Student: The site on ThiS, a sulfur carrier protein, mixes acidic side chains, arginines, hydrophobic patches and exposed backbone. How can an antibody Fv cover the greasy parts while giving the polar groups suitable partners?

The target sequence is: MQEQRAPIEIVVNGEPRQVSPGQSVGGLVADLGLTNRRIAVEVNEALVPRSDFQAHELAAGDRVEIVHAIGGG

The starting Fv is: VH: EVQLVESGGGLVQPGGSLRLSCAASGFTFSYLAMTWVRQAPGKGLEWVSYILSSGRSTYYADSVKGRFTISRDNSKNTLYLQMNSLRAEDTAVYYCARPLVGKVNYAFAVWGQGTLVTVSS VL: DIQMTQSPSSLSASVGDRVTITCQASQDIGDLLNWYQQKPGKAPKLLIYDADTLQTGVPSRFSGSGSGTDFTFTISSLQPEDIATYYCQQTDGDTITFGQGTKVEIK

Predicted starting complex, target first:
């Protein structure tokens, strides 16, 4: 018997969003059309550097905050 | 009802300090970034500072960097602006504002009524 | 830093006229441009975000267009309640900046 994994729910900039199980921060950024943008990402109040986007797997209940980076020098 | 109410404005001498507060209600404050925008009398809008929902990531306009500190207390649904080394050009109405929910942009959808800061001898 | 140049600085028009305000960015900002209305003594109100998306509750006579460096805000038929100062805002650069504003009056 094959069991399909249900979408997980995260919160992105204060709004609930369904994502596939195993989705990464990098995958989310791509789904939002932001891959080529200068952005900052926090997950559960911790900064996620761009070098970690592809490796950082999202979990149900994660709070994600994405902004266009400002003040970066 | 979504509301932002600023307080703490007043008259202060150059070189002085003042702390502004912004009380938020009607939404989940701890999930959303917040901003301060000011407007000198008879002038346009000037962005001052931005803070992410955690309070850890903060951003400042060059004109206030090093003098102003944005902070938040999510347990009190309150945003703050500590203003030090005040100058005459800091005289303005200070607004707190909140971005659109669920968007990755700096479109400010909710604004308070503002609080006046006057820097003068 | 990205400079925003808004034109004109003021205008007068009759009720029912089409009003056009422009903003020019000093560099390509894609569609990261918002428009606000501010009536005297009031806080600003978001009208349009991401260049062309109308905020909920904003009358359809307001519209925005453009991308890159050149942006246009239009009131298709000016109403008496549209007397205000209008601001563009860019959100792509190292800082957030507003245009200097356009004051719209009824003649």
């Amino acid at each position: 018997m094959q069991e399909q994994r249900a979408p997980i729910e995260i919160v992105v900039n204060g709004e609930p969003r369904q994502v596939s199980p195993g989705q990464s921060v990098g995958g989310l950024v791509a789904d939002l059309g932001l891959t080529n943008r200068r952005i900052a990402v926090e997950v559960n109040e911790a900064l996620v550097p761009r070098s970690d986007f592809q490796a950082h797997e999202l979990a149900a209940g994660d709070r994600v905050e994405i902004v266009h980076a400002i003040g970066g020098g | 009802e979504v509301q932002l109410v600023e307080s703490g404005g007043g008259l202060v001498q150059p070189g002085g300090s003042l702390r502004l507060s912004c009380a938020a209600s009607g939404f989940t404050f701890s999930y959303l970034a917040m901003t301060w925008v000011r407007q000198a009398p008879g002038k346009g809008l000037e962005w001052v500072s931005y803070i992410l929902s955690s309070g850890r990531s903060t951003y400042y306009a060059d004109s206030v960097k090093g003098r102003f500190t944005i902070s938040r207390d999510n347990s009190k649904n309150t945003l703050y602006l500590q203003m030090n080394s005040l100058r005459a050009e800091d005289t303005a109405v200070y607004y707190c504002a909140r971005p659109l929910v669920g968007k990755v942009n700096y479109a400010f959808a909710v604004w308070g009524q503002g609080t006046l800061v006057t820097v003068s001898s | 830093d990205i400079q925003m140049t808004q034109s004109p600085s003021s205008l007068s028009a009759s009720v029912g006229d089409r009003v056009t305000i422009t903003c020019q960015a000093s560099q390509d900002i894609g569609d990261l441009l918002n428009w606000y209305q501010q009536k005297p003594g009031k806080a600003p109100k978001l009208l349009i975000y991401d260049a062309d998306t109308l905020q909920t509750g904003v009358p359809s006579r307001f519209s925005g267009s453009g991308s890159g460096t050149d942006f246009t805000f239009t009131i298709s038929s000016l109403q008496p309640e549209d007397i205000a100062t209008y601001y563009c805002q860019q959100t792509d650069g190292d800082t957030i900046t507003f245009g200097q504003g356009t004051k719209v009056e009824i003649k």

Tutor: We can take that mutant by mutant, comparing each with the working design, the best so far. All structures and outcomes here are computed predictions, untested by experiment. HC and LC mark the binder's heavy and light chains, and residues without a prefix belong to ThiS. Numbering runs sequentially along each chain.

Student: What does HC S54L + HC V101T + LC I96M do to affinity? HC S54 hydrogen-bonds to E42 and rests against E45, HC V101 lies on G14 and E15, and LC I96 grazes I70.

Tutor: It reduces predicted affinity, so we keep the starting design. The leucine retains E45 but cannot bond to E42, the threonine only skims the target, and the methionine has no steady contact. HC Y106 also loses its hold on H68. Lost bonding and looser packing probably both contribute.

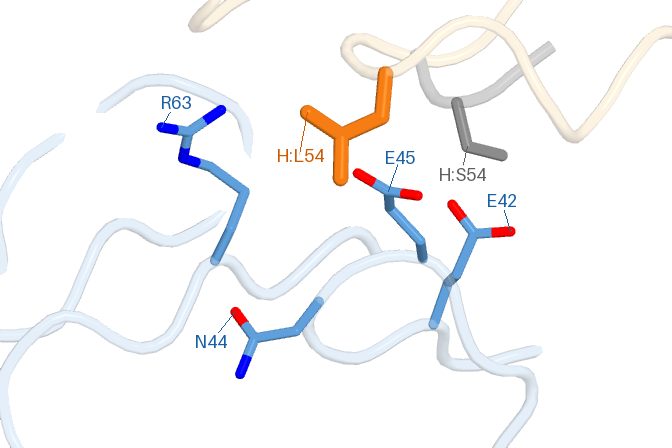
HC S54L is shown near E42 and E45, with the old side chain gray, the new one orange and target residues blue. Here and below, any dashes link polar atoms that lie close in one sampled model; the discussion ignores those that don't recur across predictions.

Student: HC L32 brushes N13, G14 and E65, HC L52 sits against E42, E65 and V67, and HC G102 bonds backbone to backbone with N13. Does HC L32G + HC L52F + HC G102H hold on as well as before?

Tutor: No, it is predicted to hold on far less well. No reliable bound structure emerges, so contacts cannot explain the loss. One possibility is that CDR-H3 needs glycine's small size or flexibility beside N13.

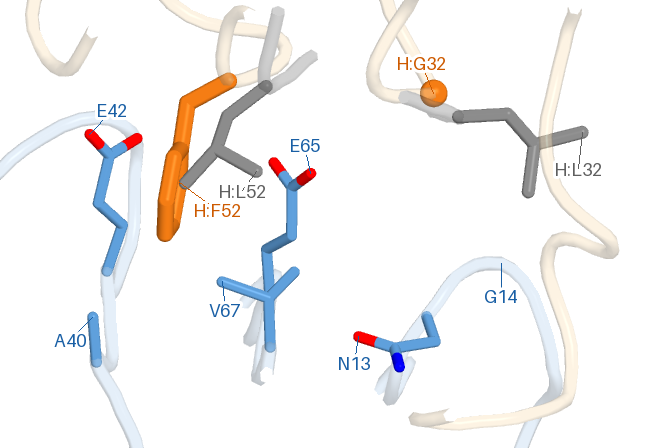
HC L52F and HC L32G are shown with N13, G14, E42, E65 and V67.

Student: HC Y106 lies against V67, H68 and I70 and bonds to the H68 backbone, while LC D92 forms a salt bridge with R37. How would you classify HC Y106N + LC D92G?

Tutor: As affinity-enhancing in the prediction, and it becomes the working design. The asparagine only grazes the tyrosine's partners, and the glycine makes no steady contact. These losses do not explain the gain, though they suggest that the ring and that salt bridge are dispensable.

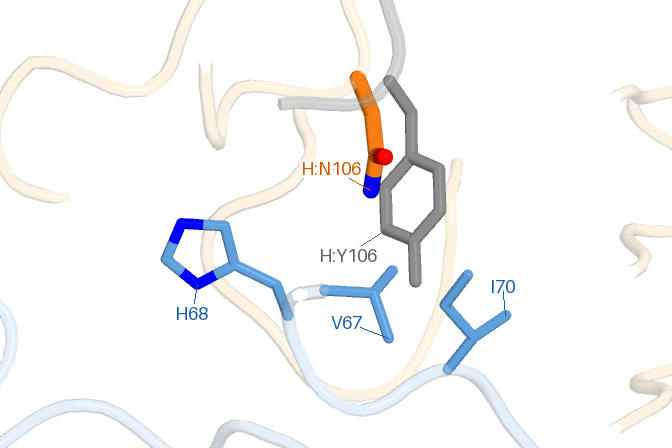
HC Y106N is shown with V67, H68 and I70.

Student: Suppose I claim that HC S53N + HC G102T binds better. HC S53 bonds to E65 through both backbone and side chain, and HC G102 bonds to N13. Do you agree?

Tutor: I disagree; predicted binding is far worse, with no trustworthy placement on ThiS. Asparagine may fit poorly beside E65, or threonine may distort CDR-H3.

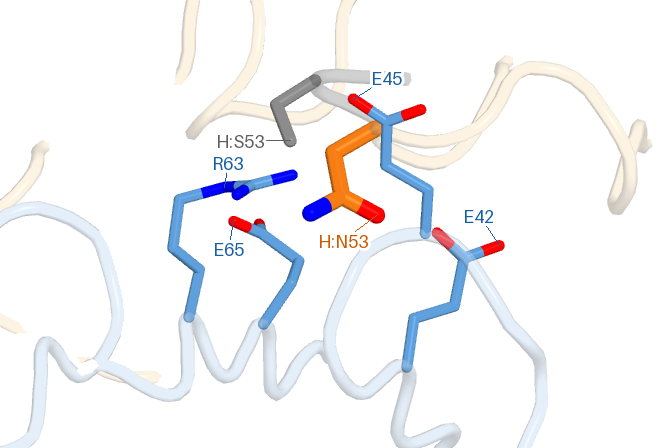
HC S53N is shown with E42, E45, R63 and E65.

Student: What does HC A33G + HC S53T do to affinity? Both old residues bond to E65 through their backbones, and the serine adds its hydroxyl.

Tutor: It raises predicted affinity, and both mutations are carried forward. Those bonds survive, HC T53 also presses against E65, and HC S54 gains a backbone bond to E42. Threonine keeps the hydroxyl while adding a methyl group, and glycine may make room, though their contributions cannot be separated.

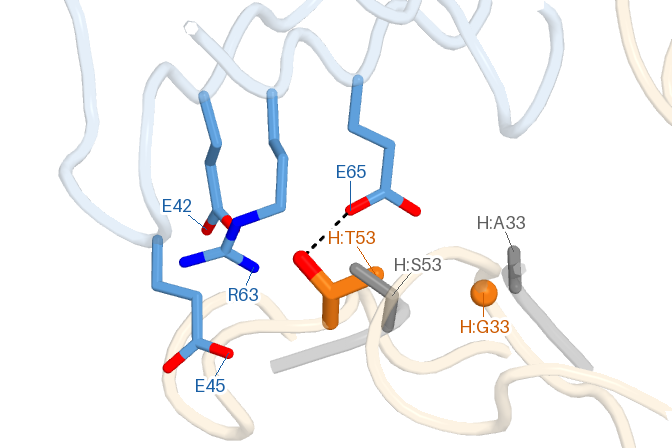
HC S53T and HC A33G are shown with E42, E45, R63 and E65.

Student: HC L32 now rests on N13, HC S54 bonds to E42 and touches E45, and HC N106 skims V67, H68 and I70. Does HC L32I + HC S54Y + HC N106Q hold on as well?

Tutor: No, it is expected to hold on less well. The isoleucine makes only light contact, while the glutamine settles against V67 and I70. The tyrosine reaches N44, E45 and R63, bonding to the last, but gives up E42, and HC R56 loses its bond to E45. The new contacts probably fail to repay the disrupted polar network.

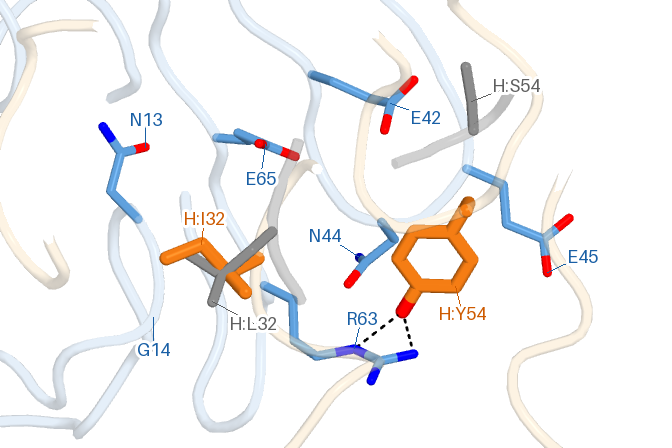
HC S54Y and HC L32I are shown with N13, E42, N44, E45 and R63.

Student: Classify HC L52F + HC R56N. The leucine covers E42, E65 and V67, and the arginine bonds to the E45 backbone.

Tutor: Affinity-reducing, as modelled. The phenylalanine keeps the leucine's partners and adds A40, but the asparagine has no stable contact, and HC S54 loses its backbone bond to E42. A long, positive side chain plausibly suits this acidic patch better than a short, neutral one.

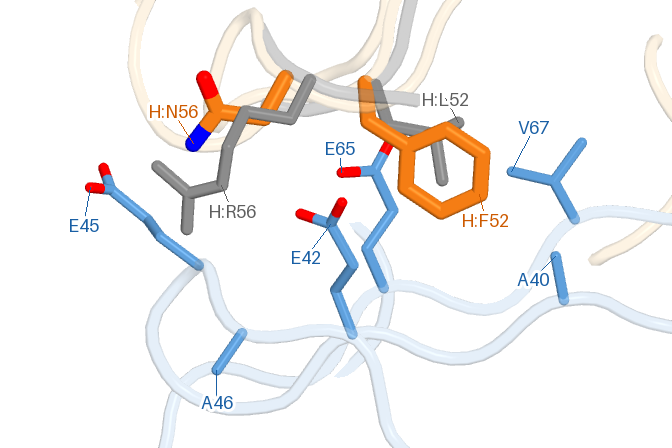
HC L52F and HC R56N are shown with A40, E42, E45, E65 and V67.

Student: LC D94 forms a salt bridge with R38 and a backbone bond with G71, while LC T95 brushes I70 and G71. My claim is that LC D94S + LC T95W binds better. Agree or disagree?

Tutor: Disagree; it is predicted to be about equal, so the working design stands. The serine loses both interactions, but the tryptophan lies on G72 and LC I96 meets I70. Added packing may offset the polar losses.

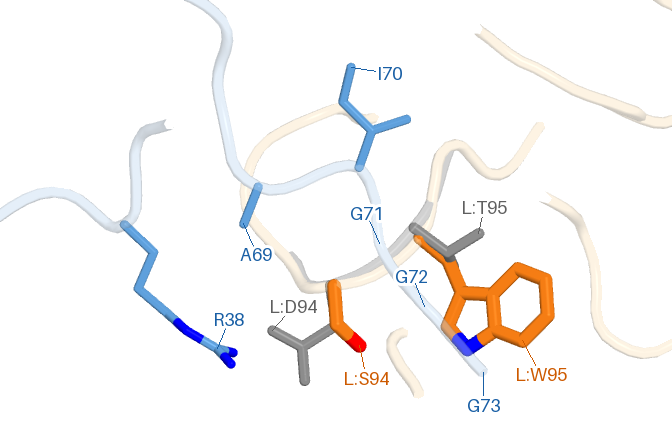
LC D94S and LC T95W are shown with R38, I70, G71 and G72.

Student: What happens to affinity with HC G33D + HC G102L? These glycines make backbone bonds to E65 and N13, respectively.

Tutor: Predicted affinity falls sharply, and there is no dependable complex to inspect. Aspartate could repel E65, and leucine could crowd the N13 loop. Replacing HC G102 again accompanies a large loss, though always alongside other mutations.

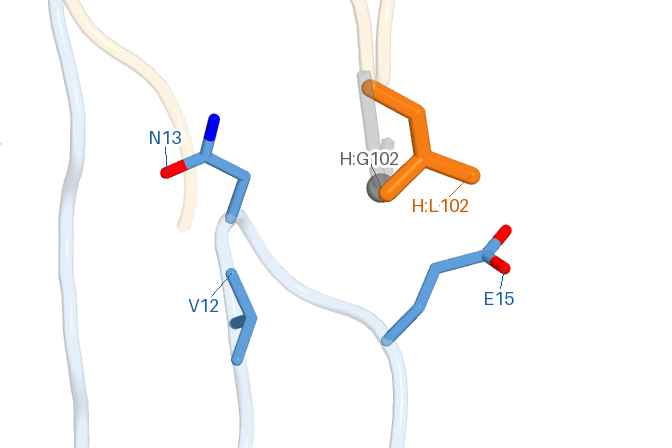
HC G102L is shown with V12, N13 and E15.

Student: HC V104 nestles against L34, I66 and V67 and makes a backbone bond to H68. LC L32 touches H68, and LC T95 grazes I70 and G71. Does HC V104I + LC L32F + LC T95Y hold on as well?

Tutor: Yes, about as well in the prediction, but it is not adopted. The isoleucine keeps the hydrophobic partners and trades the H68 bond for packing. The phenylalanine contacts R37 and H68, and the tyrosine meets G71. These positions seem to tolerate extra bulk without a net benefit.

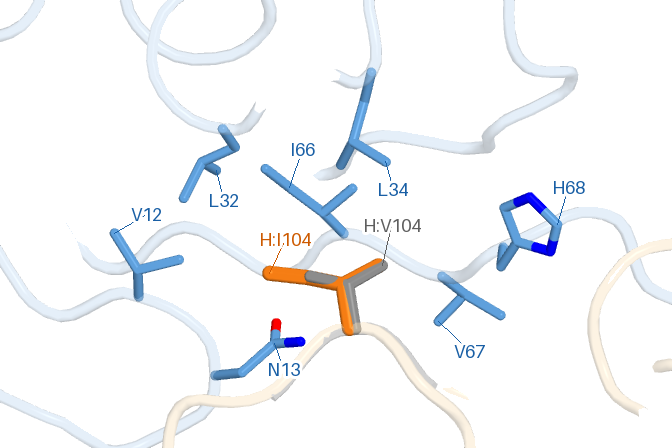
HC V104I is shown with L34, I66, V67 and H68.

Student: HC Y59 leans on I70, and LC L32 on H68. Is HC Y59E + LC L32Q enhancing, reducing or neutral?

Tutor: Strongly affinity-reducing, by prediction. The glutamate touches I70 and G71, while the glutamine only skims R37 and H68. New hydrogen bonds appear elsewhere, but placing a charge against hydrophobic I70 and loosening the H68 contact probably cost more.

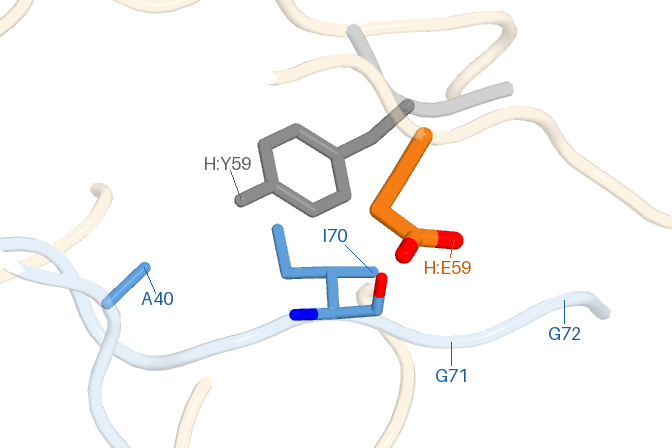
HC Y59E is shown with A40, I70, G71 and G72.

Student: HC Y31 covers V11, G14 and R63, HC S57 bonds to E42, and HC N105 brushes H68. Would you agree that HC Y31H + HC S57T + HC N105T binds better?

Tutor: I agree; it is predicted to bind better and becomes the working design. HC H31 keeps only R63, HC T57 preserves the E42 bond, and HC T105 still just brushes H68. However, HC V104 and HC N106 now press against H68, and HC N106 bonds to its backbone. A better-seated CDR-H3 may explain the gain, which cannot be assigned to any single mutation.

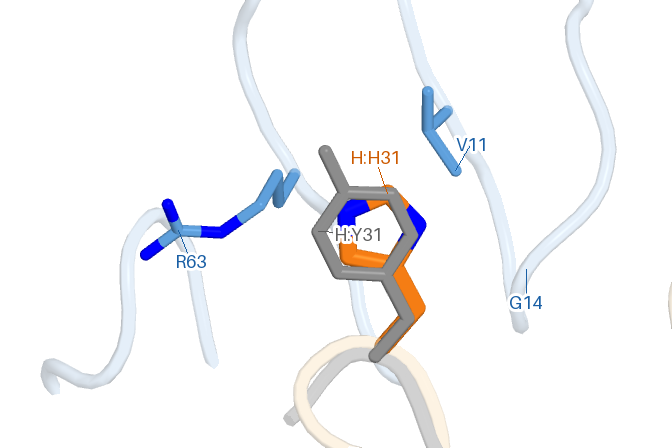
HC Y31H is shown with V11, G14 and R63.

Student: What does HC G33K + LC D94I do to affinity? The glycine's backbone bonds to E65, and the aspartate pairs with R38 and bonds to the G71 backbone.

Tutor: It greatly reduces computed affinity. The lysine gains a salt bridge to E65 but loses the backbone bond, and the isoleucine lets go of R38 and G71. HC L32, HC W47 and HC Y50 lose packing too. Lysine may be too bulky here despite its complementary charge.

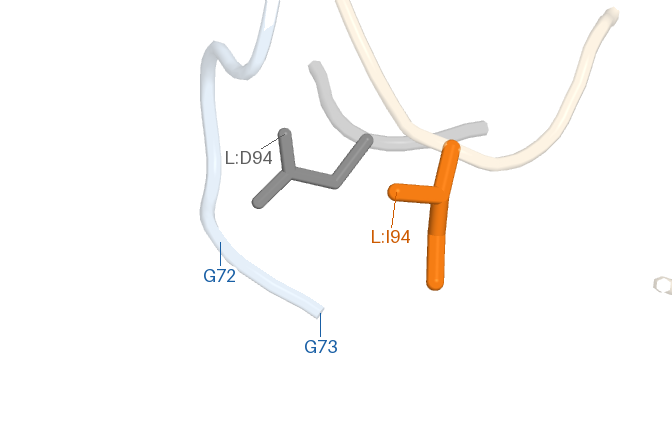
LC D94I is shown near G72 and G73, with the old binder laid onto the new pose.

Student: Does HC T53Y + HC V104L + LC D94G hold on as well as before? The threonine grips E65, the valine contacts L34, I66, V67 and H68, and the aspartate holds R38 and G71.

Tutor: No, its predicted hold is far weaker. The tyrosine reaches the backbones of N44, E45 and R63 but loses the side-chain bond to E65. The leucine no longer packs against V67 or H68, and the glycine keeps only the G71 bond. Those losses together probably outweigh the tyrosine's wider reach.

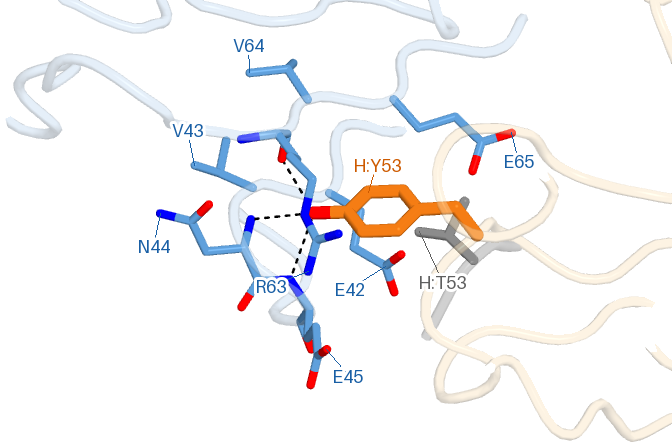
HC T53Y is shown with N44, E45, R63, V64 and E65.

Student: Classify HC L52F + HC Y59W. The leucine lies across E42, E65 and V67, and the tyrosine rests on I70.

Tutor: Neutral in the prediction, so neither is kept. The phenylalanine adds A40, while the tryptophan spreads over A40, V67, A69, I70 and G73 and bonds to the I70 backbone. HC S54 again loses its backbone bond to E42, so the tryptophan may be offsetting a cost of the phenylalanine.

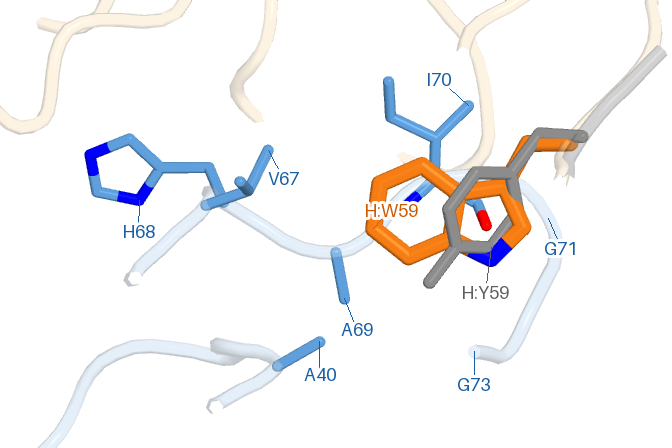
HC Y59W is shown with A40, V67, A69, I70 and G73.

Student: Which design comes out best overall?

Tutor: The one carrying HC Y31H + HC A33G + HC S53T + HC S57T + HC N105T + HC Y106N + LC D92G. It is predicted to bind far better than the start, with a confidently modelled interface.

Its sequence is: VH: EVQLVESGGGLVQPGGSLRLSCAASGFTFSHLGMTWVRQAPGKGLEWVSYILTSGRTTYYADSVKGRFTISRDNSKNTLYLQMNSLRAEDTAVYYCARPLVGKVTNAFAVWGQGTLVTVSS VL: DIQMTQSPSSLSASVGDRVTITCQASQDIGDLLNWYQQKPGKAPKLLIYDADTLQTGVPSRFSGSGSGTDFTFTISSLQPEDIATYYCQQTGGDTITFGQGTKVEIK

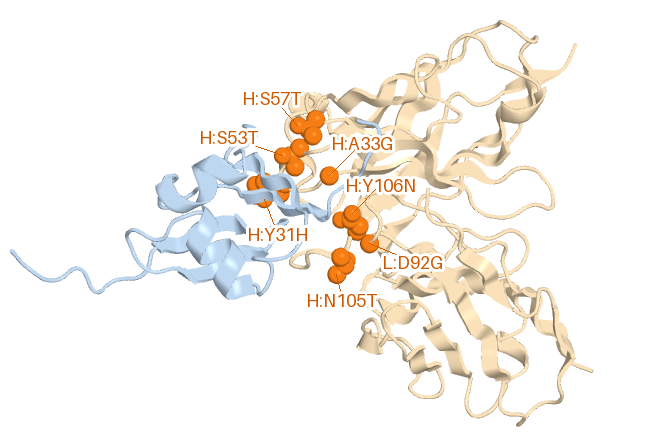
The final complex is shown with ThiS pale blue, the binder pale orange and side chains that differ from the start as orange spheres.

Student: So what does ThiS want from a binder?

Tutor: The mutations come in groups, so preferences at single positions are inferences. Around E42 and E65, the predictions favor compact hydrogen-bond donors: the backbone of HC G33 and the hydroxyls of HC T53, HC S54 and HC T57. Beside them, HC L52 supplies packing and the long HC R56 reaches the E45 backbone. At N13, they favor glycine at HC 102.

Along L34 and the stretch from I66 to I70, they favor valine or isoleucine at HC 104, an aromatic ring at HC 59 and a hydrophobic side chain at LC 32, supported by HC W47 and HC Y50. The small, polar HC N106 suits the H68 backbone. Acidic LC D31 and LC D94 meet R37 and R38, although losing the latter pairing appears tolerable when nearby packing increases.

They argue against replacing HC G102, putting charge at HC 33 or HC 59, adding large side chains at HC 53 or HC 54, and trading the hydrogen bonds to E42 and E65 for a wider contact surface.